A binder for this site has to cover a greasy patch of methionines and leucines while satisfying the polar and charged side chains around it. The site lies on a four helix bundle protein from Oscillatoriales.

Target sequence: IILKGRGARDEGLLILPLYYFGGFMETFEDLKVWQKSMLVAKSVYELTQQFPQRHHYTLGQQLERASISVPSNIAEGYGRNTTADYIRFLSIARGSVNEIITQLMLTEMMGINKVDLKPLIEQCYEVRRMLNSMISTLERKIR

The starting design was a 63-residue, three-helix minibinder: MSSKEKIIELMKELAKKSLDEAKQVLVSFGKVLEKQGEFPEEAKEAFSEVLKIYEEYKKKEEQ

In silico complex, binder last:
Amino acid sequence: IILKGRGARDEGLLILPLYYFGGFMETFEDLKVWQKSMLVAKSVYELTQQFPQRHHYTLGQQLERASISVPSNIAEGYGRNTTADYIRFLSIARGSVNEIITQLMLTEMMGINKVDLKPLIEQCYEVRRMLNSMISTLERKIR
Amino acid sequence: MSSKEKIIELMKELAKKSLDEAKQVLVSFGKVLEKQGEFPEEAKEAFSEVLKIYEEYKKKEEQ
């Protein structure tokens, strides 16, 4: 898995990132934001498994849906042919992160789960910051 | 900070930077309230504040 024409592939210890990863830069699974959003989805699933049954099919399902939507939209945008489409799907993913944060704060207000949600909320904010950075970078490319 | 205070702070931050994201928070909050039907007073108070903040910033942008 060697990418042709990608710069200095045999110049001492310095190898272009694409050569280090052998084309792994060509899949959404290599994106840190995707990886972290999958961790958020896992954490949300673990949380909602603890919900009382009366909340599982309302707030719980909303949380699970929103959490799956984040990595799904990141992956969808990555496969798009234009930068504008990529930005569009990343913006949808960011909206889903805002939904998760809102729903986690509501979970706390309702007293459904008294487990400290600060770590999970911080994971959501981290993903949101990464999405903001990516969107900003891409927006500069189409100006 | 209480959860009420946290969501109010989130709305203030978002409304300053992006009304679209602020609207996403407002809509998500409203959807949960609609489906659950019953909420503690704290949650109803938080929604009232979040809505007020959103409307204030929306009005400023429309000038």
């Amino acid at each position: 898995i060697i990418l042709k024409g990608r710069g200095a592939r045999d110049e001492g210890l310095l190898i272009l990132p694409l050569y280090y990863f052998g084309g792994f830069m060509e899949t959404f699974e290599d994106l840190k934001v995707w990886q972290k959003s999958m961790l958020v989805a896992k954490s949300v699933y673990e949380l909602t498994q603890q919900f009382p049954q009366r909340h599982h099919y309302t707030l719980g399902q909303q949380l699970e849906r929103a959490s799956i939507s984040v990595p799904s939209n990141i992956a969808e945008g990555y496969g798009r042919n234009t930068t504008a489409d990529y930005i569009r799907f990343l913006s949808i993913a960011r909206g889903s992160v805002n939904e998760i944060i809102t729903q986690l704060m509501l979970t706390e207000m309702m007293g459904i789960n008294k487990v400290d949600l600060k770590p999970l909320i911080e994971q959501c904010y981290e993903v949101r910051r990464m999405l903001n950075s990516m969107i900003s970078t891409l927006e500069r490319k189409i100006r | 900070m209480s959860s009420k205070e946290k969501i109010i702070e989130l709305m203030k931050e978002l409304a300053k930077k992006s009304l679209d994201e602020a609207k996403q928070v407002l809509v998500s909050f409203g959807k949960v309230l609609e489906k659950q039907g019953e909420f503690p007073e704290e949650a109803k108070e938080a929604f009232s504040e979040v809505l007020k903040i959103y409307e204030e910033y929306k009005k400023k942008e429309e000038q």

All structures and changes in binding here came from computation, not experiment.

Round 1 changed L to E at position 14, in binder helix 1, where the leucine had grazed target N98 and R128. Relative to the start, this made the predicted interaction much weaker. The variant could not be placed reliably, perhaps because a charge was costly in a partly buried spot, even near an arginine.

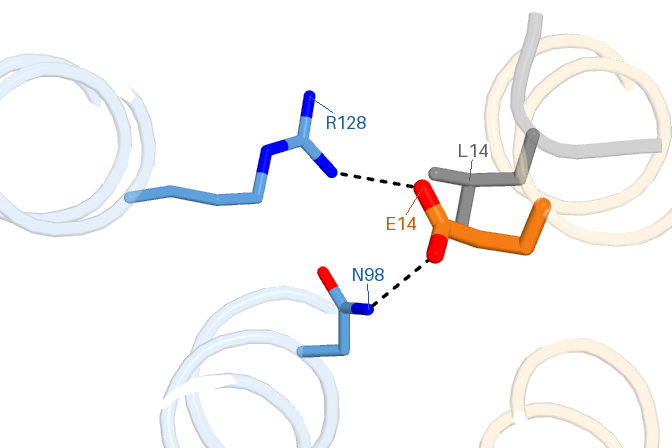
L to E at position 14, with the old side chain gray, the new one orange, and target N98 and R128 blue. These views use one predicted model apiece and draw its polar contacts as dashes; the text goes by what most predictions agree on, which may be fewer bonds.

Round 2 changed A to R at position 43 and A to L at position 46, in helix 3. Both alanines had met target M109, A43 only faintly. Of the two designs, the better predicted binder was the start, by far. No convincing complex emerged. Either larger side chain could have crowded the interface.

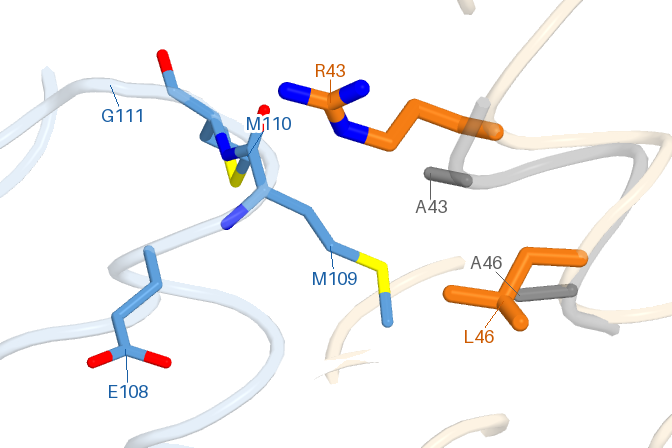
A to R at position 43 and A to L at position 46, overlaid on the earlier pose beside target M109 and M110.

Round 3 tried S to L at position 28, in helix 2. The serine had rested against target E99 and T102 and hydrogen-bonded to Q103. Honestly, the prediction looked like a big step backward. The binding mode became uncertain, plausibly because leucine added bulk and could not make that hydrogen bond.

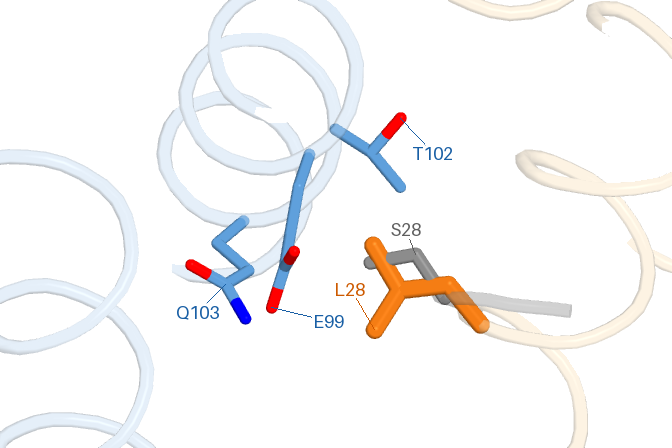
S to L at position 28, with target E99, T102 and Q103.

Round 4 paired E to Q at position 13 (helix 1) with V to H at position 25 (helix 2). Binder E13 had brushed target R128, and V25 had brushed target N98 and T102. Together, the mutations weakened predicted binding sharply. There was no dependable pose, and the effects of removing a charge and inserting a polar ring could not be separated.

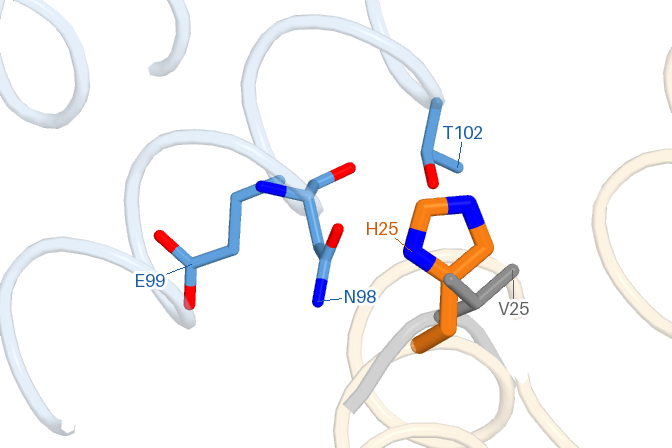
V to H at position 25, overlaid on the earlier pose near target N98, E99 and T102.

Round 5 changed V to F at position 25, that same light contact with target N98 and T102. Between this variant and the start, the prediction favored the start. The ring settled against target T102, and binder E13 gained a salt bridge to R128, but binder K6 and E21 lost theirs to target E108 and R128, and Q24 lost its hydrogen bond to N98. The extra bulk may have shifted the helices.

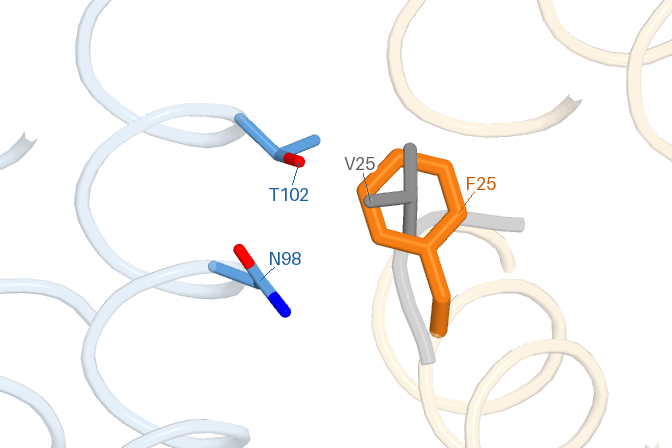
V to F at position 25, with target N98 and T102.

Round 6 changed F to Y at position 39, a loop residue lying against target M110. The modelled mutant looked like a step backward. Tyrosine hardly reached the methionine, possibly because the ring moved to keep its hydroxyl solvated.

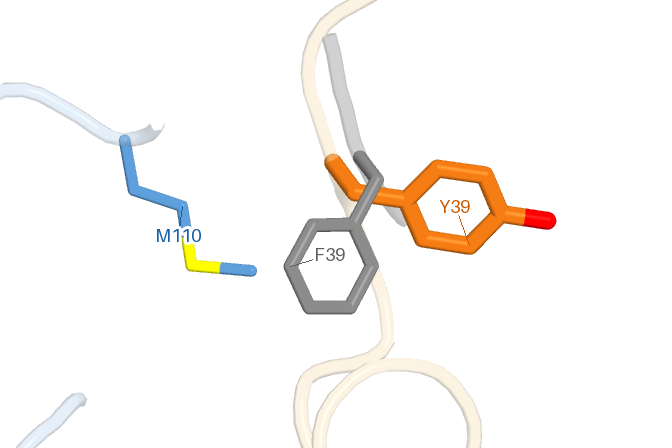
F to Y at position 39, beside target M110.

Round 7 combined L to P at position 10 (helix 1) with Q to R at position 24 (helix 2). The leucine had leaned on target Y125, and the glutamine had hydrogen-bonded to target N98. Relative to the start, computed binding was far weaker. No trustworthy pose remained. I would suspect proline of disrupting its helix, although the arginine was never tested alone.

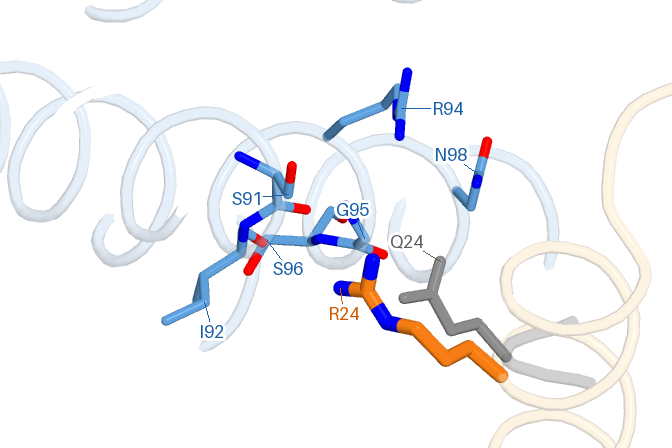
Q to R at position 24, overlaid on the earlier pose near target R94, G95 and N98.

Round 8 combined I to L at position 7 (helix 1) with Q to G at position 24. The isoleucine had sat among target T102, M105 and M109, while the glutamine had bonded to N98. Of the two designs, the better predicted binder was the variant, by a wide margin. It became the best design so far, and both mutations were carried forward.

L7 kept the same partners, and G24 made no lasting contact. Binder S3, L14 and V25 now nestled against target M105, N98 and T102, respectively, while binder K6 lost its salt bridge to E108 and S28 eased off T102. A differently branched side chain at 7, a smaller residue at 24, or both may have let the helices seat better.

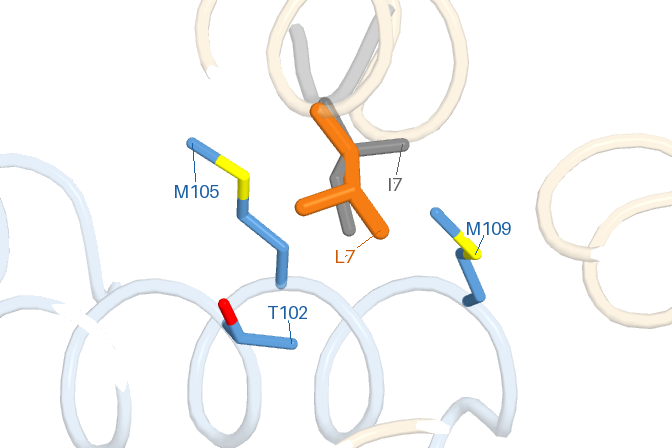
I to L at position 7, with target T102, M105 and M109.

Round 9 changed S to N at position 3 (helix 1) and Q to Y at position 36 (loop). The serine had hydrogen-bonded to target E108 and touched M105 and M109; the glutamine had bonded to target H55 and T58 and touched M110. Honestly, this looked like a predicted loss. Both new residues kept those partners, and tyrosine added packing with target H55 and L59, but binder E21 lost its salt bridge to R128. That distant loss may have mattered, though this round alone could not assign blame.

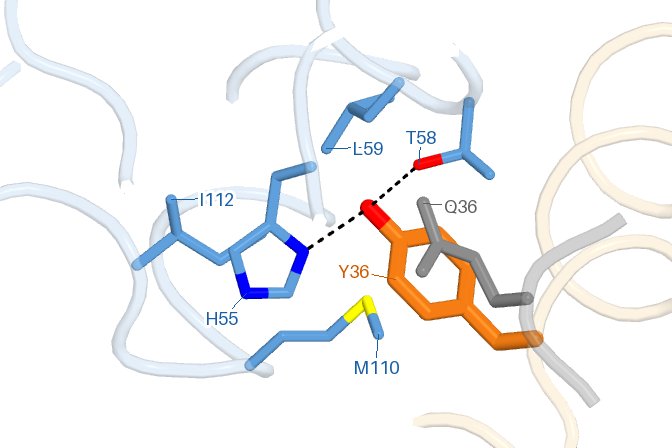
Q to Y at position 36, with target H55, T58, L59 and M110.

Round 10 tried L to H at position 14, where leucine now rested on target N98. Relative to the best design so far, this made the expected interaction much weaker. The complex could not be modelled with confidence. Taken with the glutamate result, this suggested that the position needed a nonpolar side chain despite its polar neighbors.

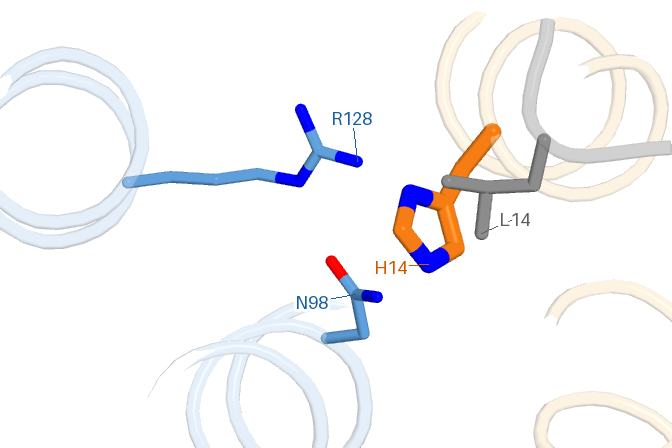
L to H at position 14, overlaid on the earlier pose beside target N98 and R128.

Round 11 paired V to I at position 32 (helix 2) with Q to Y at position 36. The valine had contacted target L59 and L106, and the glutamine target H55, T58 and M110. Neither the variant nor the best design so far was the clearly better predicted binder, so the mutations were dropped. Isoleucine also reached target Q103, and tyrosine again lay against H55 and L59, without evident benefit.

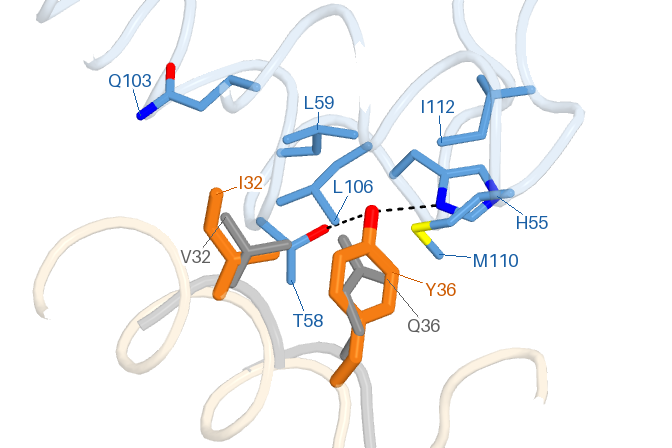
V to I at position 32 and Q to Y at position 36, with target H55, L59, Q103 and L106.

Round 12 changed E to R at position 61, a helix 3 residue with no persistent target contact. The prediction looked like a wash, and glutamate stayed. Arginine found no partner either, so the charge reversal was probably too remote to matter.

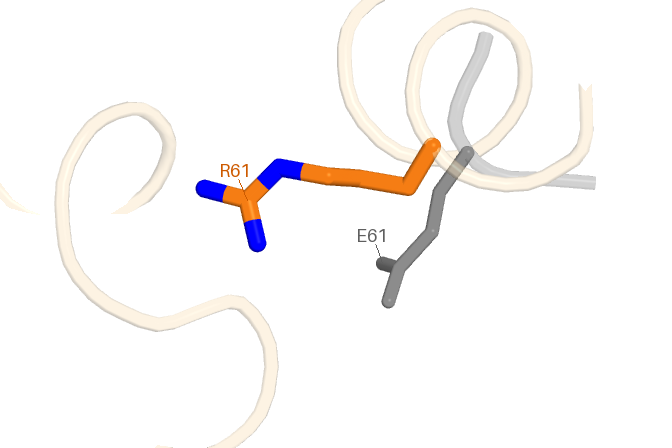
E to R at position 61, with no target residue close enough to draw.

Round 13 combined S to N at position 3 with K to A at position 35 (helix 2). The serine had engaged target M105, E108 and M109, and the lysine had touched target T58. Against the best design so far, the pair weakened predicted binding. Alanine still reached T58, and asparagine added a hydrogen bond to the M105 backbone. However, binder E21 lost its links to target N98 and R128, and binder A46 left M109, hinting at a shifted pose.

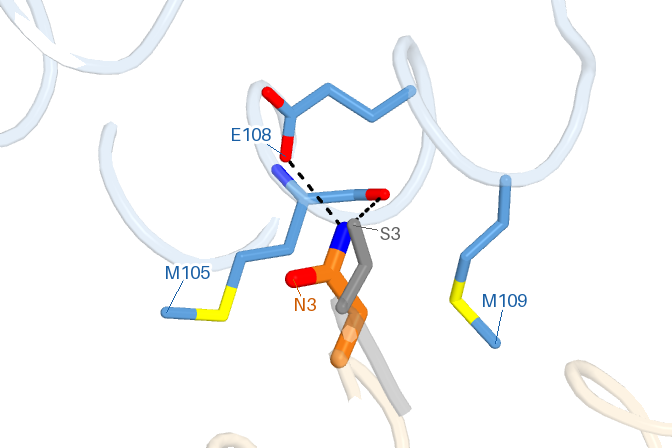
S to N at position 3, with target M105, E108 and M109.

Round 14 tested S to N at position 3 alone, replacing the serine beside target M105, E108 and M109. Of the two, the stronger computed binder was the best design so far. The same backbone bond appeared and the same distant contacts vanished, so those losses did not require the mutation at 35. All three asparagine variants lacked the bridge from binder E21 to target R128, suggesting that the longer side chain tilted the binder.

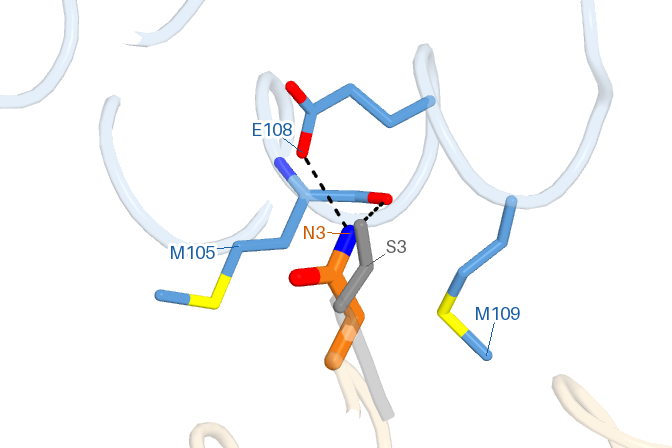
S to N at position 3, beside target M105, E108 and M109.

Round 15 isolated Q to Y at position 36, where glutamine had met target H55, T58 and M110. Honestly, the modelled mutant looked like a wash, and it was not kept. Tyrosine preserved the hydrogen bonds and added packing with H55 and L59, while binder L14 slipped off target N98. Gain and loss may have cancelled.

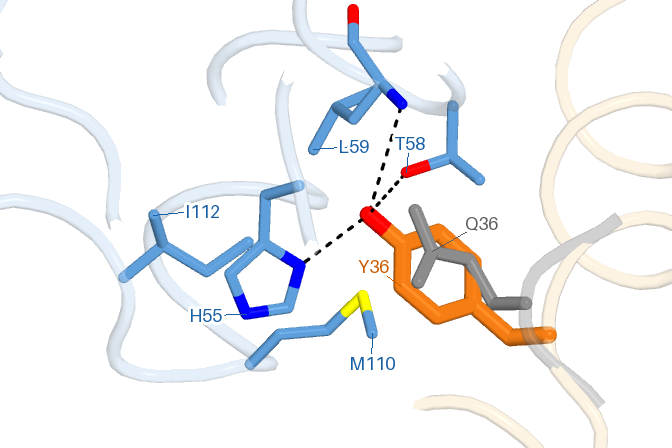
Q to Y at position 36, among target H55, T58, L59 and M110.

Round 16 changed A to V at position 43, where alanine had only skimmed target L106 and M109. Relative to the best design so far, this made the predicted interaction stronger, and it was kept. Valine fitted against target M109 and M110, although binder L7, Q36 and F39 gave up packing with M109, T58 and M110, respectively. A compact hydrophobe probably filled space that alanine had left open by the methionines.

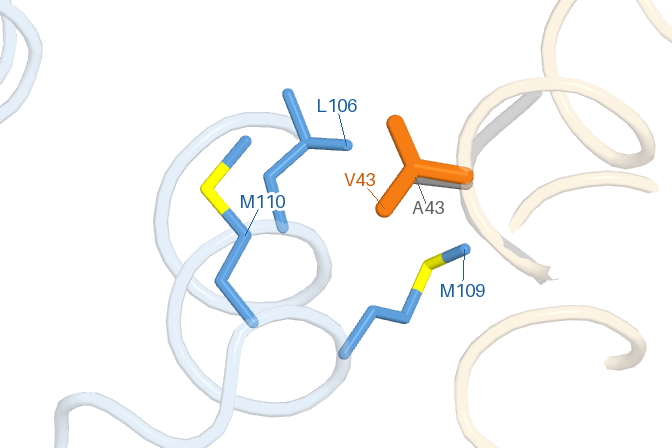
A to V at position 43, with target L106, M109 and M110.

The best design overall carried L7, G24 and V43, and was predicted to bind far better than the start: MSSKEKLIELMKELAKKSLDEAKGVLVSFGKVLEKQGEFPEEVKEAFSEVLKIYEEYKKKEEQ

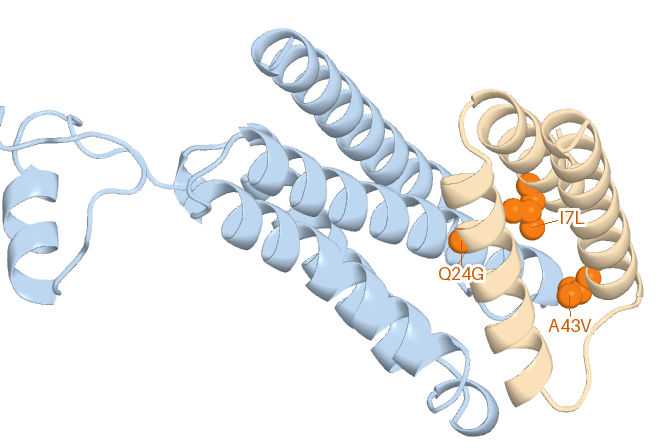
The final complex, with the target pale blue, the binder pale orange, and the side chains that differ from the start as orange spheres.

For this target, the predictions favored nonpolar side chains over M105, L106, M109 and M110, supplied by binder L7, F29, V32, P40 and V43. Binder L10 and L14 extended that surface to target I101 and N98. Around it sat polar anchors: binder S3 to target E108, E21 to R94, N98 and R128, S28 to Q103, and Q36 to H55 and T58. Leucine at 7 and glycine at 24 were favored as a pair, whereas valine at 43 helped as a single mutation.

The predictions argued against polar or charged residues at binder position 14, larger side chains at 3, 25 and 28, and tyrosine at 39. Extra bulk at 32 and 36 was tolerated but bought nothing, so any new contact was best judged alongside what happened across the rest of the interface.